# Fitting a three-helix minibinder to TusD

How can one small protein cover an oily helix and also satisfy the polar groups nearby? Hydrophobic side chains need close packing, while polar ones need partners to replace the water they give up. This site on TusD, a component of the bacterial TusBCD sulfur relay complex, presents both problems to an 81-residue minibinder.

Target sequence: MHFISRILLAAAIFLGGLNAGFAANTDPLFINMTTSDAHRSTMAIGFGKSQFERGHQLTIFLNDKGVLIASAANKAQFTNQQNMLSELVKKGAVVFVCPTCIKHYGIKESDLLPGLKVSNPDLTGNALFQENTKTLSW

Starting binder: SELERQLRDLLEPLEEFNTWLEENLGDAEGEVAIFNLRFDVGNAVYNTREALYYLGRDARAVRRYQQMIAYHLIRIIKVIT

Modelled complex:
């Protein structure tokens, strides 16, 4: 576990070298996305992406009909949305999928896009109730 | 550059920690503390790699990646200390 002390030293040097201008707002954005409508879902994910690129932490919770976007079987209908979600996850955003909702719509966990995370109340609560979290529903 | 050296010195141990977490705690992401630590370390690695790639190519991108590295590092430090 030698990497722990190395992380602490390297982090101290890196953080000590940052300019005062790095006090940018990183308040988390939590998007509760309840729709699979092509335009509304594209706008919701796109808005989240824009704020993520500005430095805000991003959680997208696929809830209700929004879980339909998470199924690889629906790629033909949701290609753009799936590509955007996959890119965001690779860049460090979090995408949760409601387990009750996927059961309701007959979606198997094995059919979910790679990198999406099946939620539970502790995971969603942790994301939602982080200090200064801003919330939007679509 | 000095920033390049700092980023490389940071990346190496972060990658080791990221690998250790995947190998030892990869199945425990239902636990909030484990999920958060893996999230922060994984993102610290990602943003450090991106800062190194864009260094000398896109100064605005590097600045944004530095901010994200700092965010994740502060959270990691709180957990491991």

All structures and binding effects here are model predictions, and experiments might show otherwise.

## Around helix 2

Binder Phe39 rests against the target's Gln57, Gly92 and Val94. Does F39R enhance affinity over the starting design?

Yes, it is predicted to, and the edit is kept. Arg39 still packs against Gln57 and Val94, and adds hydrogen bonds to the target's Thr59 and Leu58 backbone. Its long stem and polar tip probably suit these strands better than a ring that offers packing alone.

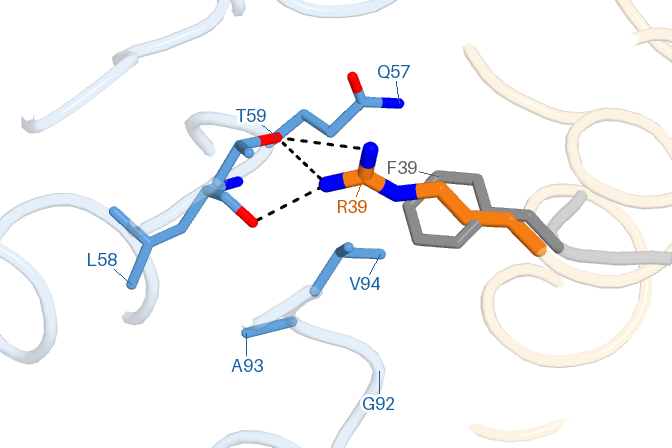
F39R beside target Gln57, Leu58, Thr59 and Val94, with the old side chain gray, the new one orange and target residues blue. Each close-up shows one of several predicted models, with close polar atoms joined by dashes; the text goes by what most predictions agree on, which may be fewer bonds.

Binder Glu29 forms a salt bridge with target Lys117, and binder Val32 lies against target Asp122 and Asn126. Is E29D/V32N a stronger binder than the best design so far, a weaker one, or unchanged?

Weaker, by prediction. Asn32 hydrogen-bonds to target Asn120 and Asp122, but the shorter Asp29 loses the bridge and binder Phe35 leaves target Val94 and Phe96. The new bonds apparently cannot cover these losses.

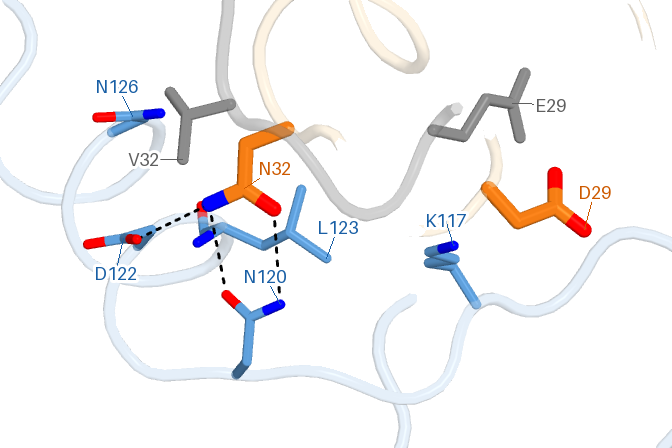
E29D/V32N near target Lys117, Asn120 and Asp122.

Binder Glu12 pairs with target Arg6, while Val32 meets the target's Asp122 and Asn126. How would you describe the impact of E12L/V32L on binding?

Negative, most likely. Leu12 cannot form the salt bridge, Leu32 keeps only Asn126, and binder Asn36 loses its hydrogen bond to that residue. Either lost charge or added bulk could be responsible.

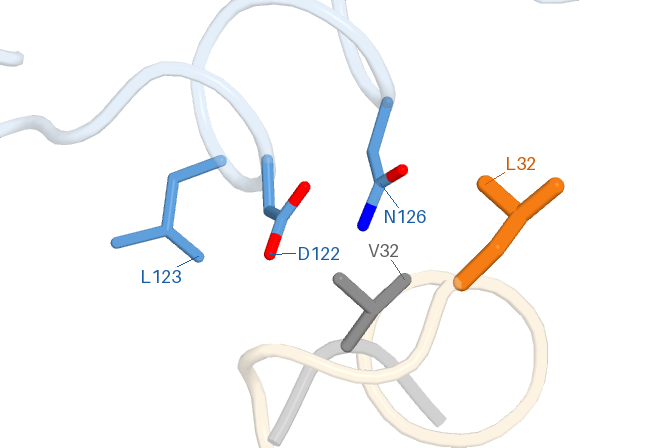
V32L beside target Asp122, Leu123 and Asn126.

## Helix 3 and the target's Lys91 edge

Binder Gln67 sits against the target's loop residues Phe22 and Ala24. Briefly, what does Q67Y do to binding?

No clear effect is predicted, so the edit is not kept. Tyr67 touches the same residues, suggesting that a ring finds nothing extra here.

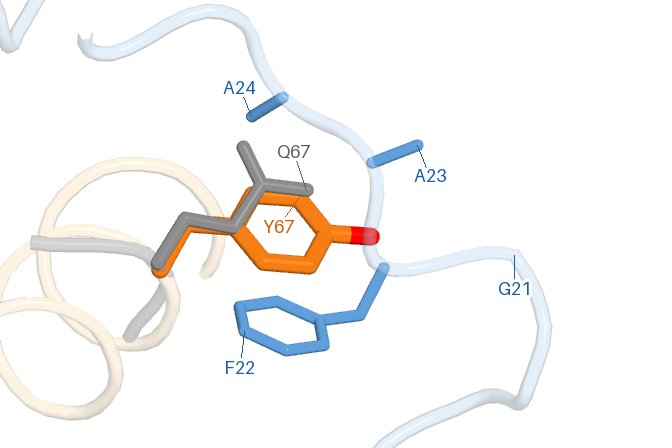
Q67Y beside target Phe22 and Ala24.

Binder Leu7 contacts target Phe14, Tyr46 contacts target Lys91, and Met68 contacts target Thr26 and Gly55. Does L7I/Y46F/M68I lose or gain affinity?

It loses predicted affinity. Phe46 adds contact with target Phe52, but Ile7 only grazes Phe14 and Ile68 gives up Thr26. Isoleucine branches close to the backbone and may lack the reach, although the edits cannot be judged separately.

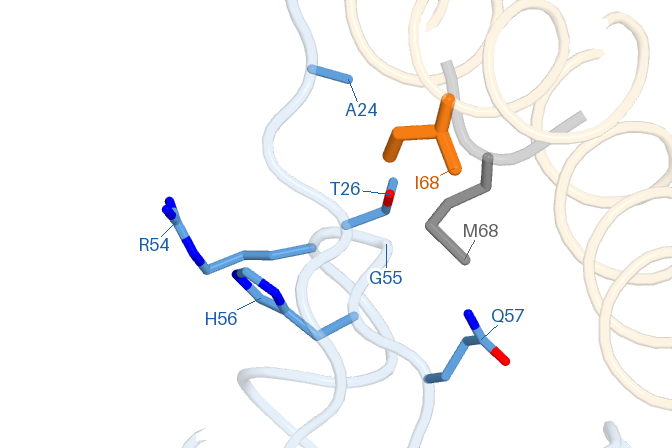
M68I near target Thr26 and Gly55.

Binder Tyr46 leans on target Lys91. Is Y46R worth making?

Probably, yes: a gain in binding is predicted, and the edit is carried forward. Arg46 packs against the target's Lys91 and Gly92 and hydrogen-bonds to the Lys91 backbone. Arginine beside lysine sounds repulsive, but backbone carbonyls at a helix end are good acceptors, which likely explains the gain.

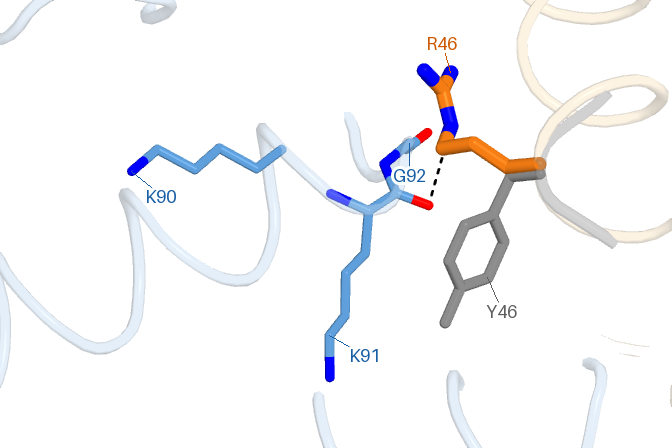
Y46R beside target Lys90, Lys91 and Gly92.

Binder Glu29 bridges to target Lys117, and Arg46 holds the target's Lys91 backbone. Does E29S/R46Y enhance affinity over the best design so far?

No, predicted affinity is diminished. Ser29 scarcely reaches Lys117, and Tyr46 packs against target Phe52 and Lys91 without the hydrogen bond. This agrees with the preference for arginine at 46, though the missing salt bridge may contribute.

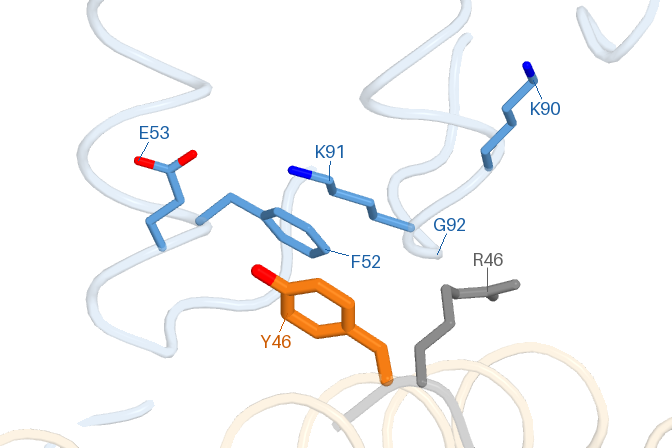
R46Y near target Phe52, Lys91 and Gly92.

Binder Leu73 nestles against the target's Ala11, Phe14 and Leu15. Is L73Y stronger, weaker or unchanged as a binder?

Much weaker, the prediction says. Tyr73 contacts target Ile7 and Ala11 instead, and binder Leu10 loses Ala11. A bulky ring with a hydroxyl probably fits poorly in this close hydrophobic packing.

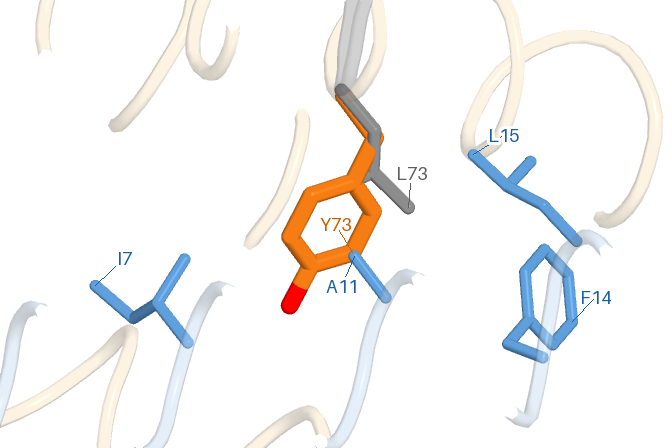
L73Y among target Ile7, Ala11, Phe14 and Leu15.

## The connecting loop and helix 1

Binder Gly30 just brushes target Asn120, and Ala33 has no stable target partner. How does G30H/A33P affect binding?

Positively, most likely, and both edits are kept. His30 only skims target Leu123 and Pro33 has no lasting contact, so the contacts do not explain the gain. A stiffer entry into helix 2 is one possibility.

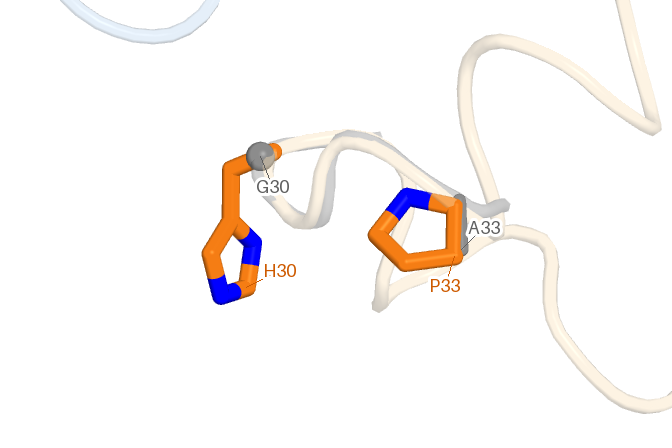
G30H/A33P, with no target residue close enough to be drawn.

Binder Glu22 has no regular target contact, while Val32 packs against target Asp122 and Asn126. In short, what does E22K/V32A do to binding?

It is predicted to impair it. Lys22 also lacks a partner, while Ala32 keeps both contacts and adds a backbone hydrogen bond to Asp122. Binder Glu12 loses its bridge to target Arg6, but the contacts reveal no clear cause.

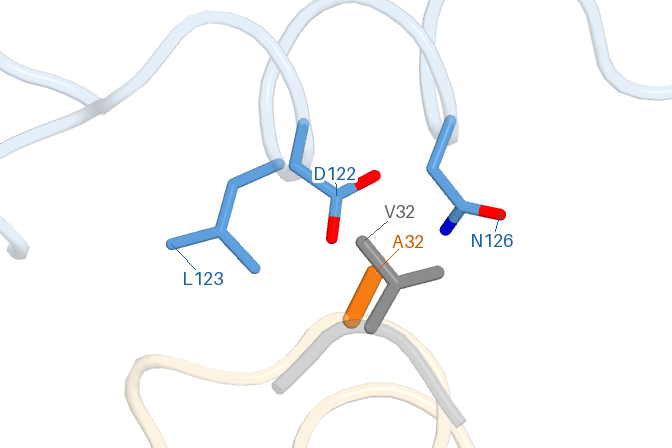
V32A beside target Asp122 and Asn126.

Binder Gln6 touches target Ile13, and Phe17 covers target Phe3, Ile4 and Ile7. Would Q6R/F17M gain or lose affinity?

It is expected to lose some. Arg6 retains Ile13, but Met17 no longer reaches Ile4. A broad ring may cover this patch better than a flexible chain, though Q6R could share the blame.

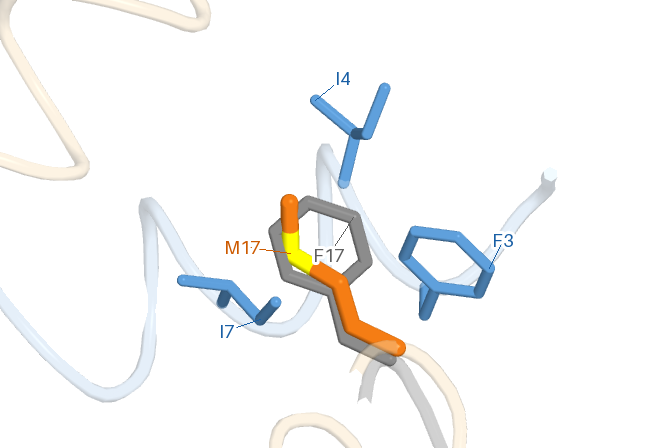
F17M against target Phe3, Ile4 and Ile7.

Binder Leu3 lightly touches target Phe14, and Arg75 hydrogen-bonds to target Gln130. Is L3Y/R75E worth making?

Probably not, since binding is predicted to fall sharply. Tyr3 packs against Phe14, but Glu75 has no partner, and binder Arg39 loses its hold on target Gln57, Leu58 and Thr59. The new negative charge might divert Arg39, although neither edit is tested alone.

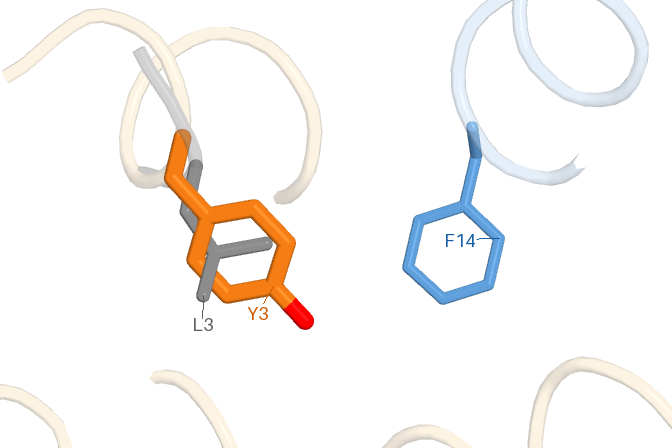
L3Y beside target Phe14, with the old binder laid onto the new pose.

## The target's strands and surrounding rim

Binder Phe35 packs against target Val94, Phe96, Lys117 and Leu123. Arg39 bonds to target Gln57, Leu58 and Thr59, and Gln67 touches target Phe22 and Ala24. Does F35R/R39E/Q67I show enhanced affinity?

No, predicted affinity is greatly diminished. None of the new residues keeps a stable contact, and the binder shifts position. Placing charge on a hydrophobic patch and replacing a hydrogen-bond donor with an acceptor are both plausible causes.

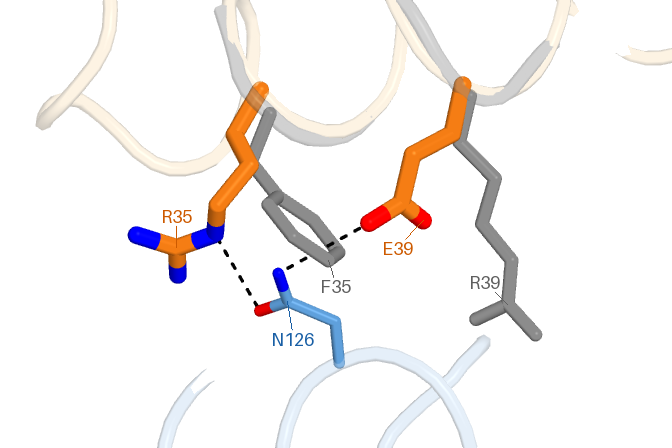
F35R/R39E near target Asn126, with the old binder laid onto the new pose.

Binder Glu29 pairs with target Lys117, Thr48 has no steady partner, and Gln67 meets target Phe22 and Ala24. Is E29T/T48I/Q67G stronger, weaker or unchanged?

It is a stronger binder in the prediction, and all three edits are kept. Thr29 hydrogen-bonds to Lys117, Ile48 stays out of contact, and Gly67 barely meets the target. Binder Leu3 and Gln6 gain packing on target Phe14. No single edit can be credited, but the salt bridge and the side chain at 67 appear dispensable here.

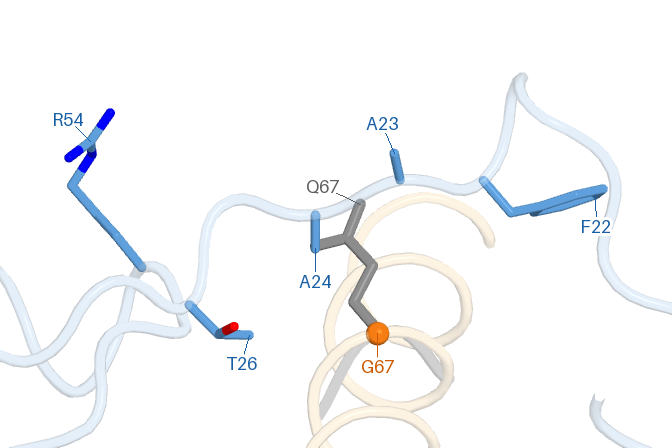
Q67G near target Phe22, Ala24 and Thr26.

Binder Leu7 touches target Phe14, while Phe35 spans target Val94, Phe96, Lys117 and Leu123. What is the impact of L7I/F35L on binding?

Strongly negative, most likely. Ile7 keeps Phe14, but Leu35 contacts only target Asp122, and binder Thr29 loses its bond to Lys117. This suggests that hydrophobicity alone is insufficient at 35, though L7I may contribute.

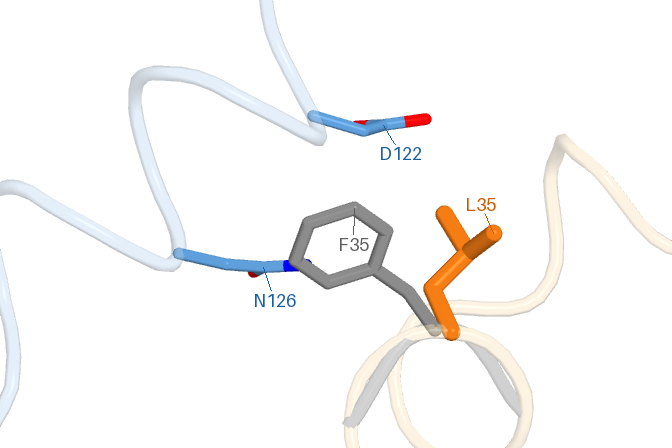
F35L near target Asp122 and Asn126, with the old binder laid onto the new pose.

Binder Arg39 and Arg46 hydrogen-bond to the target backbone at Leu58 and Lys91, respectively. Briefly, what does R39N/R46Y do to binding?

It impairs predicted binding severely. Asn39 has no lasting contact and Tyr46 merely packs on Lys91, so both bonds vanish. Asparagine can donate hydrogen bonds but is probably too short here.

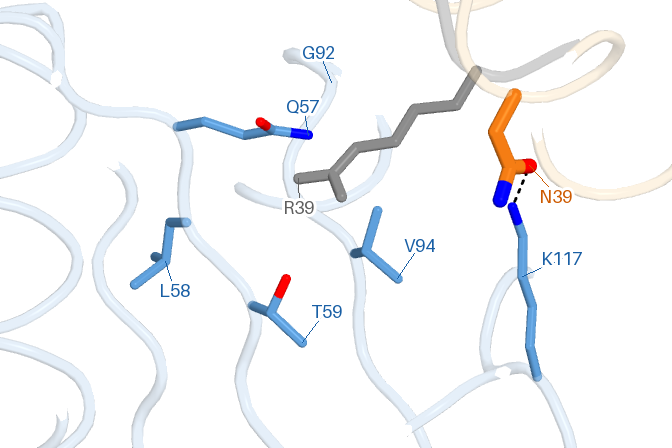
R39N near target Gln57, Leu58, Thr59 and Val94.

Binder Glu16 packs on target Phe3 and pairs with target Arg6, while Tyr65 has no steady contact. Does E16S/Y65R lose or gain affinity?

It gains predicted affinity, and both edits are kept. Ser16 retains Phe3 without the salt bridge, and Arg65 hydrogen-bonds to the backbone of target Glu53. That bond may outweigh the loss, though the edits are not separated.

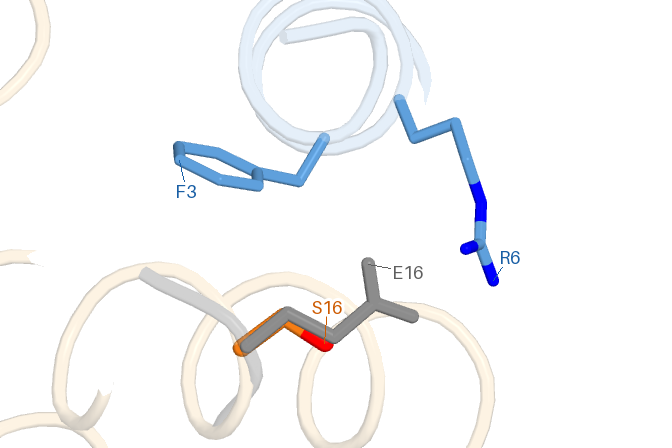
E16S beside target Phe3 and Arg6.

Binder Phe17 covers target Phe3, Ile4 and Ile7, Thr29 bonds to target Lys117, and Arg39 bonds to target Gln57, Leu58 and Thr59. Is F17M/T29A/R39S worthwhile?

Probably not, as a steep fall in binding is predicted. Met17 misses Ile4, Ala29 cannot bond to Lys117, and Ser39 only grazes target Val94. Each gives up an interaction, so the cost may be shared.

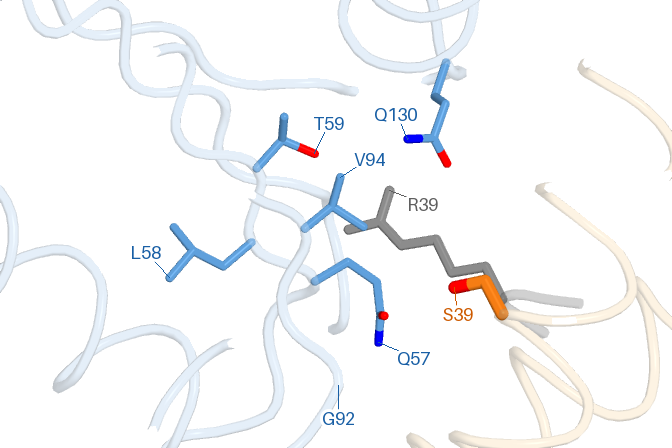
R39S near target Gln57, Leu58, Thr59 and Val94.

Binder Phe35 lies across target Val94, Phe96, Lys117 and Leu123. Does F35S enhance affinity over the best design so far?

No, predicted affinity is far lower. Ser35 makes no stable contact, and binder Thr29, Asn36 and Asn43 lose their hydrogen bonds to the target. This lone edit suggests that the ring both fills the patch and positions its neighbors.

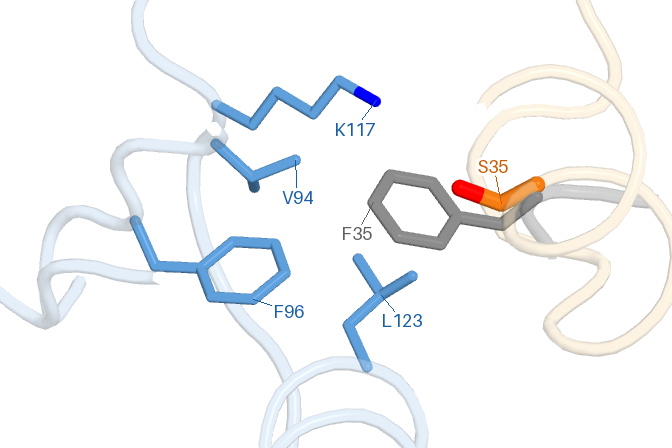
F35S near target Val94, Phe96, Lys117 and Leu123.

## The whole interface

The best design overall carries E16S/E29T/G30H/A33P/F39R/Y46R/T48I/Y65R/Q67G. It is predicted to bind far better than the starting design, with a confidently modelled interface.

Final binder: SELERQLRDLLEPLESFNTWLEENLGDATHEVPIFNLRRDVGNAVRNIREALYYLGRDARAVRRRQGMIAYHLIRIIKVIT

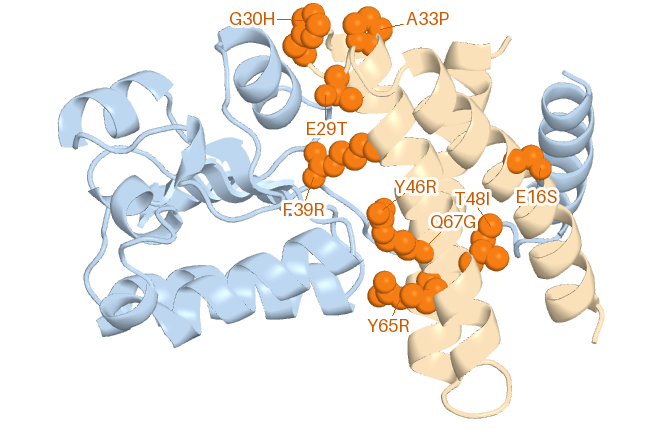
The final complex, with the target pale blue, the binder pale orange and side chains that differ from the start as orange spheres.

The predictions favor close hydrophobic packing along the target's first helix, from Phe3 to Phe14, supplied by binder residues including Leu7, Leu10, Phe17 and Leu73. On helix 2, they favor phenylalanine at 35 against target Val94, Phe96 and Leu123, with valine nearby at 32.

For polar contacts, they favor long hydrogen-bond donors that reach the target backbone: binder Arg39 at Leu58, Arg46 at Lys90 or Lys91 and, less certainly, Arg65 at Glu53. Binder position 29 appears to need a side chain that reaches target Lys117, charged or not, while 67 seems to need little.

The predictions disfavor tyrosine at 73 and serine at 35. Combined edits also caution against leucine or arginine at 35, short or acidic residues at 39, methionine at 17 and glutamate at 75.